Binding Two Helices to a Groove: A Worked Example on a DUF6794 Domain

The target is a DUF6794 domain-containing protein from unclassified Xanthomonadaceae. The site poses a mixed chemical problem: greasy and aromatic side chains lie beside acidic ones, and glycines leave parts of the backbone exposed. A binder must cover the first, balance the second and satisfy the third. The binder here is a minibinder of 63 residues. All structures and binding outcomes below are computer predictions, derived from modelled interfaces; none has been measured.

Target sequence: MTWPRNVDKAVKRLLETLSAEEQEKIRVIPEDDLAGLHFGLGLWIRNEFGLWRGNRALSDSMCKEIYCHPDDLSGRIIRATWYQLQQQPATPEVP
Starting binder sequence: QSSDFRQFLSINFKLQEEAREILNSKNLSPKERKELKKELYKEIKEIMEELYEEFKEEQRKKN

Backbone model:
Amino acid sequence: MTWPRNVDKAVKRLLETLSAEEQEKIRVIPEDDLAGLHFGLGLWIRNEFGLWRGNRALSDSMCKEIYCHPDDLSGRIIRATWYQLQQQPATPEVP
Amino acid sequence: QSSDFRQFLSINFKLQEEAREILNSKNLSPKERKELKKELYKEIKEIMEELYEEFKEEQRKKN
Repeated sequence: MTWPRNVDKAVKRLLETLSAEEQEKIRVIPEDDLAGLHFGLGLWIRNEFGLWRGNRALSDSMCKEIYCHPDDLSGRIIRATWYQLQQQPATPEVP
Repeated sequence: QSSDFRQFLSINFKLQEEAREILNSKNLSPKERKELKKELYKEIKEIMEELYEEFKEEQRKKN
């Protein structure tokens, strides 16, 4: 219900929202091809996380410039999520 | 999330995967690949924006 207020919470919210299958689909996308998600997942993020509707806490957590466009901000969230998914290998290490 | 959200995302993933398959199936110069990618992503944009408006309208009806 409430918007995430920083990039870490946005990533956590997105991972909690995505199914394991959806997370795997993102994990296997080459970084250069993440832009293909801009008009679906990115569109959803921009609207659901309030990037057009004054979620300044989230925007400021990602943006040190005077202004960052919601298109760029949702891209940063997707890339941060993708990066976190890279830290979880498909075959877990055996302890 | 709702089945509408799952369906919306699945279409985005499918379209992105199809675009990647098309790009990889051709022997393209870097310039040709960039230009074809731009066209394919424009098609994704048109499809997903229309679907998002439908998704939001259905959410309004349920609320």

On the target, the greasy part includes Ile26, Ile29, Leu37, Phe39, Leu41, Leu43 and Trp44. The charged part includes Glu22, Lys25, Asp32 and Asp33, and the glycines are Gly36 and Gly40. The binder meets this surface with two helices. Each step below changes several binder residues at once and is compared with the baseline, the best design so far.

1. Problem: What happens when Gln1→Ser/Asn12→Gly/Gln16→Leu/Lys34→Arg trades polar side chains on helix 1 for a bare glycine and a greasy leucine, with small changes at the start of the chain and on helix 2?
Solution: The modelled interaction gets weaker, and the baseline stays. Binder Asn12 had hydrogen-bonded to the backbone of target Gly36, Gly40 and Leu41 while resting on Leu37 and Gly40; Gly12 does none of this. Leu16 keeps the contacts of Gln16 with Ile29, Gly36 and Leu37, and residues 1 and 34 have no steady contact. The likeliest reason is that glycine has no side chain with which to replace the lost hydrogen bonds.

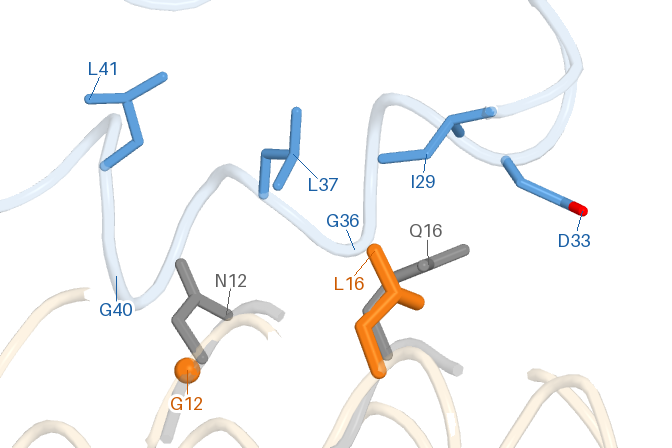
Close-up of Gln16→Leu and Asn12→Gly near target Ile29, Asp33, Gly36, Leu37, Gly40 and Leu41, with the old side chain gray, the new one orange and the target's residues blue. Dashes in these pictures mark polar contacts in a single prediction; the text follows the consensus of the predictions, so the two can differ.

2. Problem: Can a long, greasy side chain serve at position 12? The mutations are Gln1→Thr/Asn12→Met/Arg20→Leu/Lys56→Asn, spread over both helices and the first residue.
Solution: Predicted binding is much reduced, so the baseline is unchanged. Met12 lies against target Leu37, Gly40 and Leu41 but makes none of the backbone hydrogen bonds of Asn12. Leu20 keeps contact with Asp33 and loses Pro30, while Asn56 gives up the salt bridge of Lys56 with target Glu48. Lost polar and charged partners probably outweigh the added greasy contact, though the step cannot divide the blame.

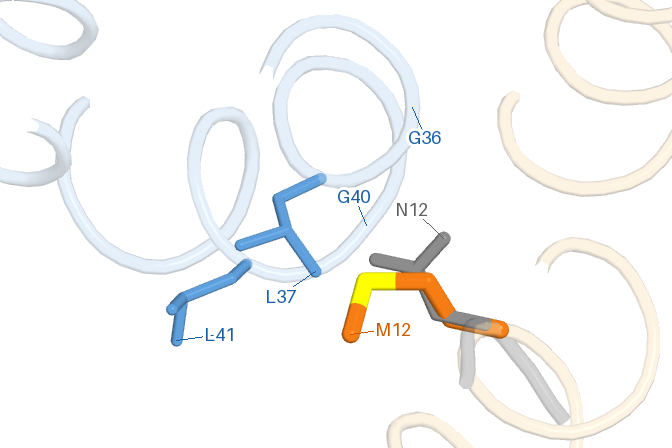
Close-up of Asn12→Met near target Gly36, Leu37, Gly40 and Leu41.

3. Problem: How does the interface respond to a smaller, less strongly charged group facing target Glu22? The mutations are Gln1→Ala/Arg6→His/Lys26→Leu/Glu49→Asp, with position 6 on helix 1, 26 in the loop between helices and 49 on helix 2.
Solution: This design is predicted to bind better, and all four mutations enter the baseline. Arg6 had a salt bridge with Glu22 and a hydrogen bond to the backbone of Thr17; His6 keeps a hydrogen bond and close contact with Glu22 only. Binder Leu9 now also touches Glu22. Ala1 and Asp49 only graze the target, and Leu26 does not reach it. On paper more is lost than gained, so the contacts do not explain the improvement, and no single mutation can claim it.

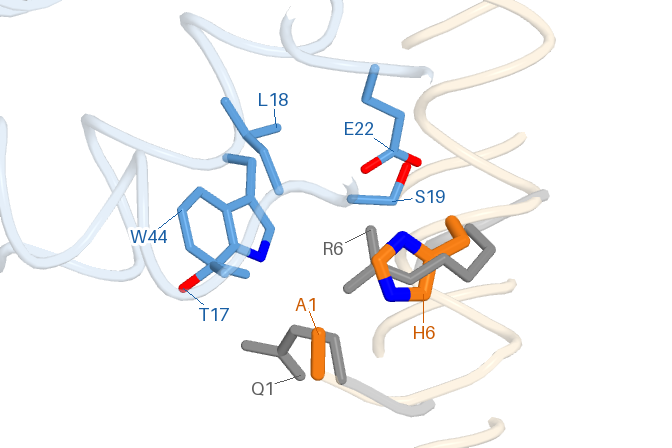
Close-up of Arg6→His and Gln1→Ala near target Thr17, Leu18, Ser19, Glu22 and Trp44.

4. Problem: Does the new baseline tolerate Leu9→Ile/Asn12→Gly/Gln16→Asn/Lys37→Arg, three changes along helix 1 and one positive charge swapped for another on helix 2?
Solution: The predicted effect is negative, and the baseline stands. Gly12 again loses every contact of Asn12. Asn16 touches Gly36 but no longer Ile29, and Ile9 keeps Leu41 but not Glu22. Arg37 merely brushes Asp32 and Asp33, where Lys37 had a backbone hydrogen bond to the first and a salt bridge with the second. A shorter side chain at 16 plausibly reaches less of the target, but the four changes are not separable.

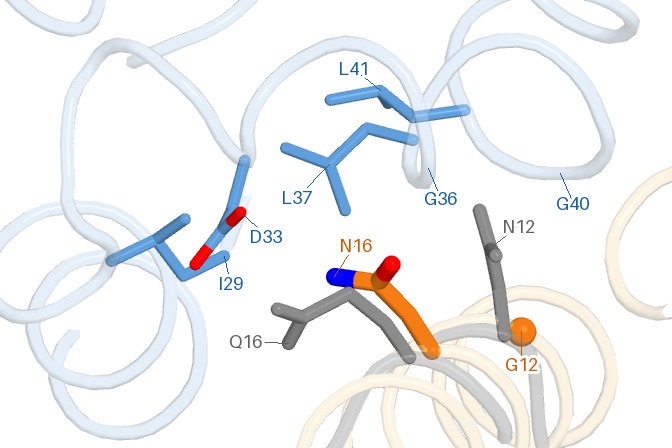
Close-up of Gln16→Asn and Asn12→Gly near target Ile29, Asp33, Gly36, Leu37, Gly40 and Leu41.

5. Problem: Can polar groups be added without disturbing the fit? The mutations are Phe5→Tyr/Asn12→Gln/Arg20→Asn on helix 1 and Phe55→Tyr on helix 2.
Solution: The design scores far below the baseline, which is kept. Gln12 preserves the backbone hydrogen bonds of Asn12 and even adds one at Leu37, so the loss is not visible there. Tyr5 still covers Thr17 and Trp44 but leaves Leu18, Asn20 drops Pro30, and Tyr55 grazes Glu48 instead of resting on Trp44. Lost contact with the target's tryptophan may contribute; the mutations remain entangled.

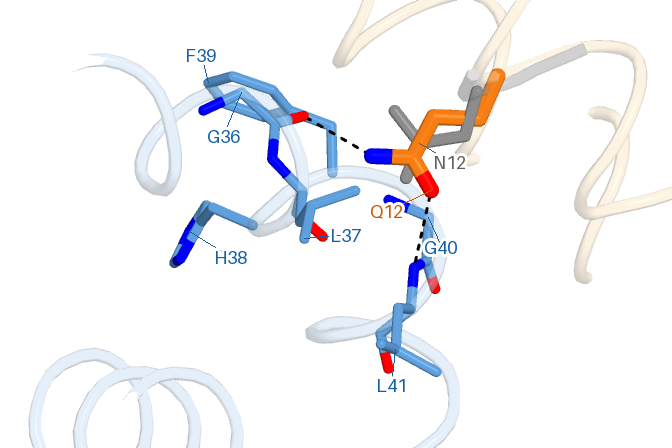
Close-up of Asn12→Gln near target Gly36, Leu37, His38, Phe39, Gly40 and Leu41.

6. Problem: What if helix 2 gives up a charge and an aromatic ring while helix 1 is trimmed? The mutations are Leu9→Val/Lys37→Leu/Tyr52→Met.
Solution: The modelled interaction gets much weaker, leaving the baseline as it was. Leu37 has no steady contact, so the salt bridge with target Asp33 and the hydrogen bond at Asp32 vanish. Val9 touches Glu22 but not Leu41. Met52 still reaches Leu43, Trp44 and Asn47, all three partners of Tyr52. An uncharged side chain cannot balance the acidic pair, which is a probable part of the cost.

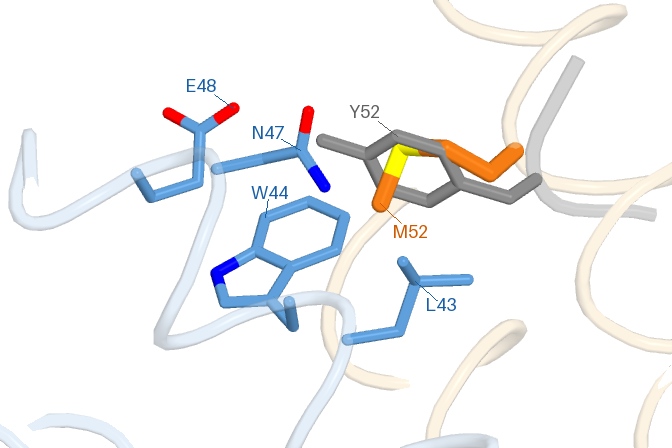
Close-up of Tyr52→Met near target Leu43, Trp44, Asn47 and Glu48.

7. Problem: Does leucine at 16 pair any better with glycine at 12 in this baseline? The mutations, all on helix 1, are Ile11→Leu/Asn12→Gly/Gln16→Leu.
Solution: Predicted binding falls a long way, and the baseline holds. Position 11 has no steady target contact before or after. Leu16 rests on Gly36 and Leu37 but leaves Ile29, while Gly12 once more loses the backbone hydrogen bonds and the packing. As before, the missing side chain at 12 is a reasonable suspect, although Gln16 changed alongside it.

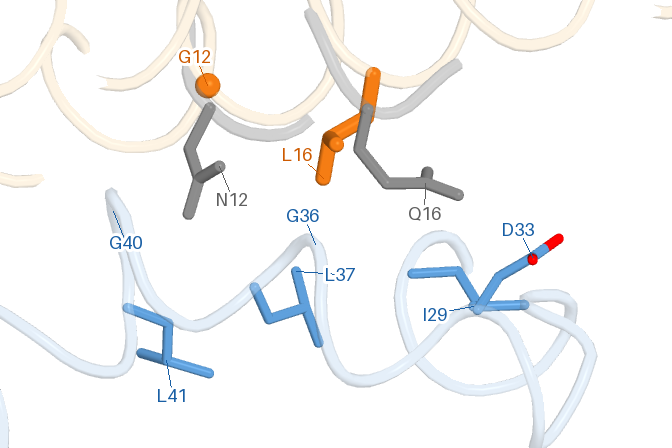
Close-up of Asn12→Gly and Gln16→Leu near target Ile29, Asp33, Gly36, Leu37, Gly40 and Leu41.

8. Problem: How much aromatic surface is needed around target Trp44? The mutations are Phe5→Val/Leu9→Ile on helix 1 and Asp49→Glu/Tyr52→Asp on helix 2.
Solution: The design is predicted to bind worse than the baseline, which carries on. Val5 keeps Trp44 but loses Thr17 and Leu18. Asp52 retains only Leu43, dropping Trp44 and Asn47, and the unchanged Phe55 also leaves Trp44. Ile9 no longer meets Glu22, and Glu49 has no steady contact. Two rings replaced by smaller groups probably cover less greasy surface.

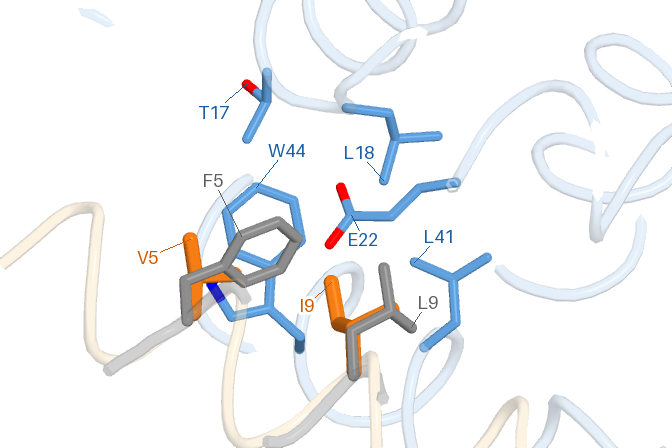
Close-up of Leu9→Ile and Phe5→Val near target Thr17, Leu18, Glu22, Leu41 and Trp44.

9. Problem: Can a larger ring on helix 2 accompany a negative charge and a smaller side chain on helix 1? The mutations are His6→Glu/Phe8→Thr/Tyr52→Trp.
Solution: Scores drop far below the baseline, so nothing is carried over. Glu6 sits near target Glu22, placing like charges together where His6 had a hydrogen bond. Thr8 still touches Gly40. Trp52 keeps Leu43 and Asn47 but not Trp44, and Phe55 loses Trp44 too. Charge repulsion at Glu22 is a likely contributor, not a proven sole cause.

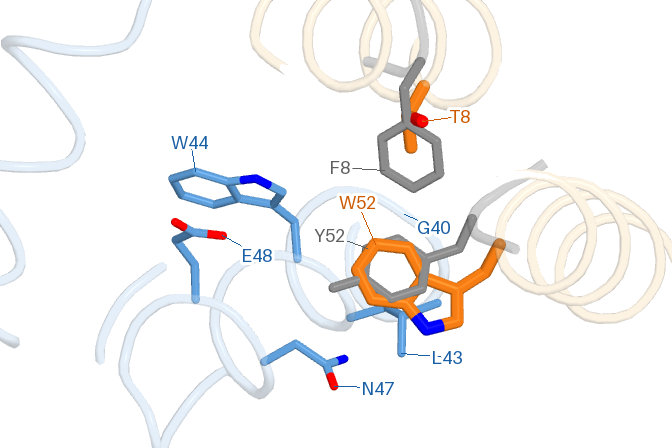
Close-up of Tyr52→Trp and Phe8→Thr near target Gly40, Leu43, Trp44, Asn47 and Glu48.

10. Problem: Is a hydrogen bond to Glu22 enough, whatever group supplies it? The mutations are His6→Asn on helix 1 and Arg33→Tyr/Lys45→Glu/Asp49→Tyr on helix 2.
Solution: Predicted binding is strongly reduced, and the baseline remains. Asn6 keeps both the hydrogen bond and the contact with Glu22, and Glu45 still lies on target Phe39. Tyr33 and Tyr49 find no steady partner. Elsewhere, binder Glu17 loses its salt bridge with target Lys25, and Phe55 loses Trp44. The contacts show what is missing but not which mutation is responsible.

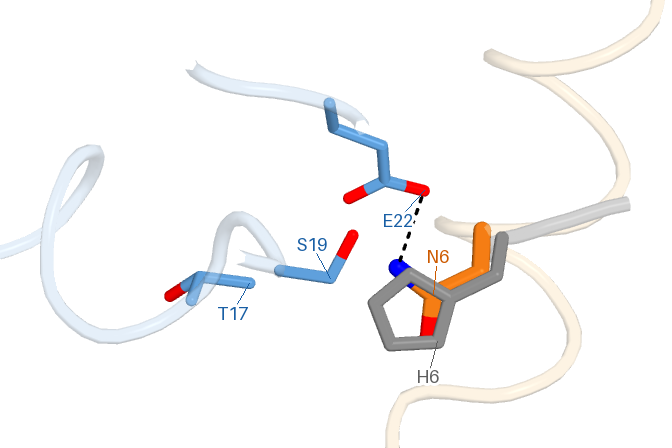
Close-up of His6→Asn near target Thr17, Ser19 and Glu22.

11. Problem: Will helix 1 accept a set of charges across its binding face? The mutations are Phe5→Glu/His6→Asp/Asn12→Arg/Gln16→Arg.
Solution: The predicted effect is strongly negative, and the baseline is retained. The model offers no reliable placement for this variant, so its new contacts cannot be read. What is at stake is clear from the baseline: Phe5 on Thr17, Leu18 and Trp44, His6 at Glu22, Asn12 on the backbone, and Gln16 on Ile29 and Gly36. Charged groups are presumably poor substitutes on a largely greasy surface.

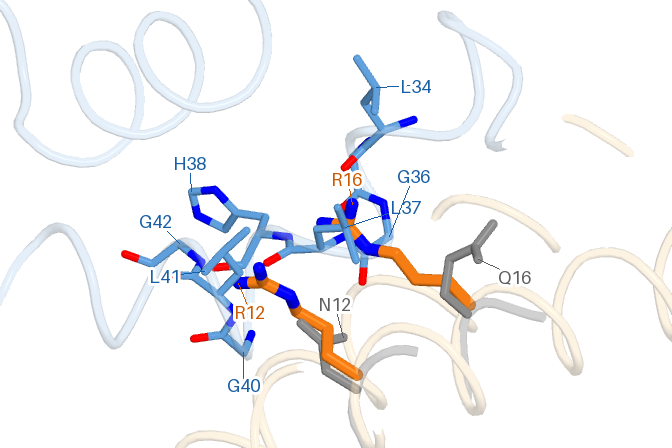
Close-up of Asn12→Arg and Gln16→Arg, the variant laid onto the earlier design's pose, near target Leu34, Ala35, Gly36, Leu37, His38, Gly40, Leu41 and Gly42.

12. Problem: Could a ring facing target Phe39 make up for a lost charge nearby? The mutations, all on helix 2, are Lys37→Leu/Lys45→Phe/Asp49→Ser.
Solution: The result is much worse than the baseline, which does not change. Phe45 rests on Phe39, as Lys45 did, and Ser49 grazes Leu43 like Asp49. Leu37, however, loses Asp32 and Asp33. The unchanged Asn12 also loses its hydrogen bonds to Gly36 and Gly40. Removing the positive charge opposite two acids is a plausible cause, shared with an unknown effect of the other mutations.

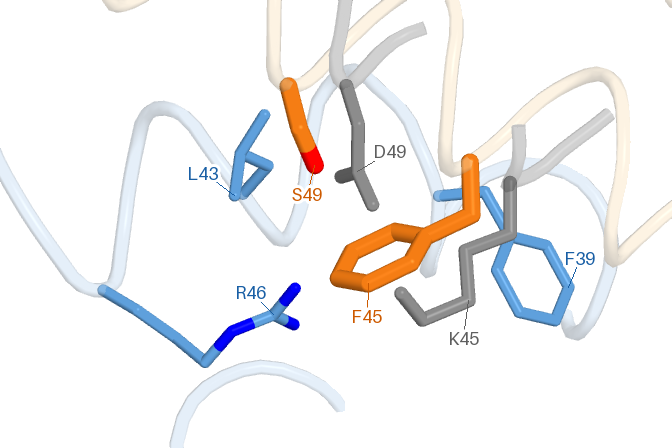
Close-up of Lys45→Phe and Asp49→Ser near target Phe39, Leu43 and Arg46.

13. Problem: Can helix 1 be slimmed down while keeping its general character? The mutations are Phe5→Asn/Phe13→Leu/Gln16→Ala/Arg20→Lys.
Solution: The modelled interaction weakens greatly, and the baseline is kept. Asn5 gains a hydrogen bond to target Trp44 but leaves Thr17 and Leu18. Leu13 still meets Glu22, Lys25, Ile26 and Leu37. Ala16 holds Gly36 without Ile29, and Lys20 only skims Pro30 and Asp33. Smaller side chains probably bury less surface, even where the list of neighbors looks the same.

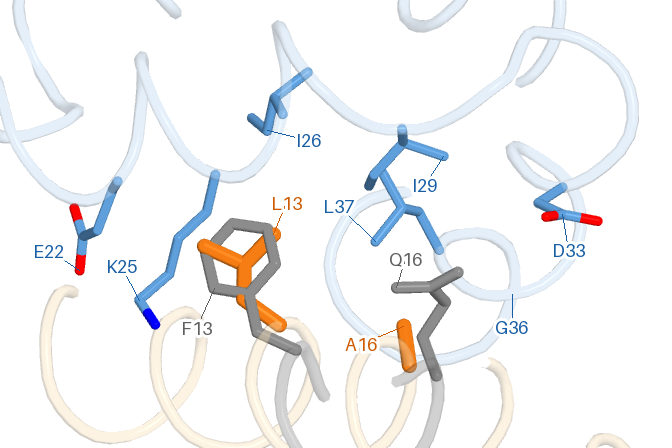
Close-up of Phe13→Leu and Gln16→Ala near target Glu22, Lys25, Ile26, Ile29, Asp33, Gly36 and Leu37.

14. Problem: Does a hydroxyl at position 5 fare differently with new charges on helix 2? The mutations are Phe5→Tyr/Tyr41→Lys/Lys45→Arg.
Solution: Binding is predicted to be far worse, so the baseline continues. No trustworthy placement emerges, and new contacts cannot be judged. In the baseline, Phe5 covers Thr17, Leu18 and Trp44, Tyr41 lies on Ala35 and Gly36, and Lys45 on Phe39. Putting a charge in place of the ring at 41 may be costly, but the model cannot confirm it.

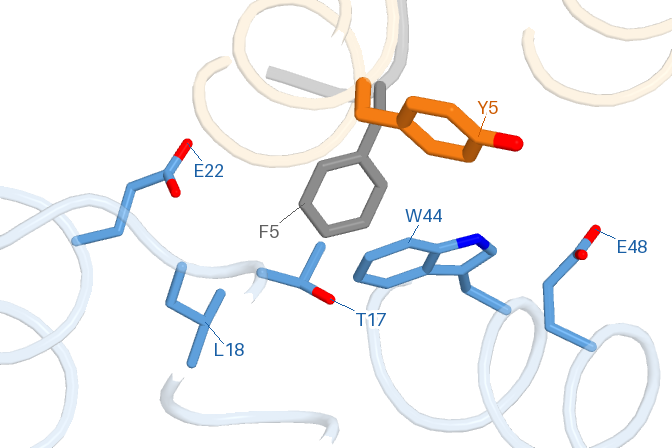
Close-up of Phe5→Tyr near target Thr17, Leu18, Glu22, Trp44 and Glu48.

15. Problem: What do a flexible side chain near target Phe39 and a hydroxyl near Trp44 do together? The mutations, all on helix 2, are Ile44→Met/Glu46→Ile/Phe55→Tyr.
Solution: Predicted binding is improved, and all three mutations join the baseline. Met44 settles on Gly36 and Phe39, which Ile44 only skimmed. Tyr55 stays on Trp44 and adds a hydrogen bond to it. Ile46 makes no steady contact. Binder Gln16 also gains a hydrogen bond to the backbone of Asp33, while Arg20 leaves Pro30. The fuller contacts at 44 and 55 fit the gain, but their shares are unknown.

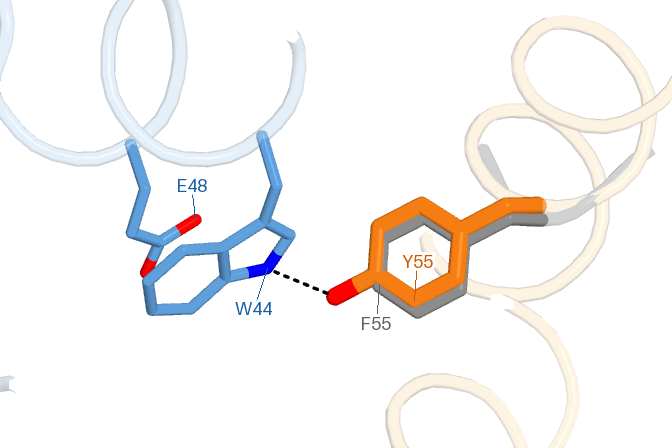
Close-up of Phe55→Tyr near target Trp44 and Glu48.

16. Problem: What happens when earlier residues return at three positions? The mutations are Ala1→Met/His6→Arg on the first residue and helix 1, and Met44→Ile/Tyr55→Phe on helix 2.
Solution: The design scores far below the baseline, which stays in place. Arg6 regains its salt bridge with Glu22 and a hydrogen bond to the backbone of Thr17, yet this does not rescue the prediction. Met1 loses Thr17, Ile44 only grazes Gly36 and Phe39, and Phe55 has no steady contact. Tyr52 also leaves Trp44. Lost cover over the aromatic residues is a fair inference for part of the drop.

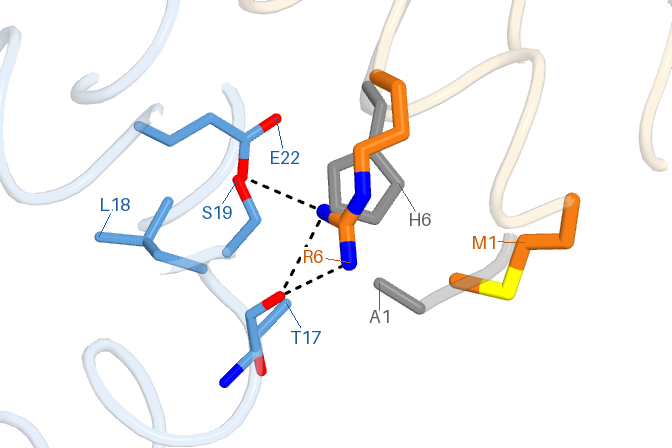
Close-up of His6→Arg and Ala1→Met near target Thr17, Leu18, Ser19 and Glu22.

The best design overall is the one from step 15, predicted to bind far better than the starting design. It carries Gln1→Ala/Arg6→His/Lys26→Leu/Ile44→Met/Glu46→Ile/Glu49→Asp/Phe55→Tyr.

Final binder sequence: ASSDFHQFLSINFKLQEEAREILNSLNLSPKERKELKKELYKEMKIIMDELYEEYKEEQRKKN

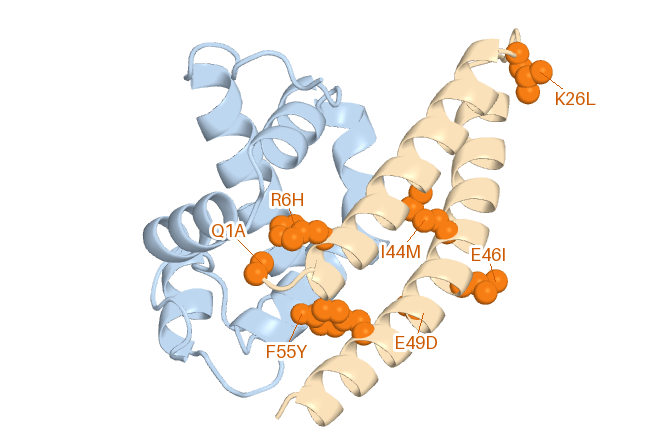
The whole final complex, with the target pale blue, the binder pale orange and the side chains that differ from the start shown as orange spheres.

What does this target want from a binder? The predictions favor three kinds of chemistry, with the caution that every step mixed several mutations. Around target Trp44, they favor aromatic cover from binder Phe5, Tyr52 and Tyr55. Every replacement tried at 5 and 52 came in a worse design, including Tyr at 5 and Trp at 52, so a ring alone is not enough. Tyr55 appears in both a losing and a winning design, so its value seems to depend on its surroundings.

At the exposed backbone near Gly36 and Gly40, Asn12 is the favored residue. Gly, Met, Gln and Arg all accompanied losses, though Gln kept the hydrogen bonds. Beside it, Gln16 outlasted Leu, Asn, Ala and Arg. Near the acids, Lys37 suits Asp32 and Asp33 better than Leu or Arg in the designs tried, and His6 is the favored partner for Glu22. An acidic group at 6 is best avoided.

For the greasy surface, the predictions favor Leu9, Phe13, Tyr41 and Met44, with Lys45 lying along Phe39. What to avoid, then, is trimming these side chains, scattering charges over the face of helix 1, or counting on one new contact to repay several lost ones.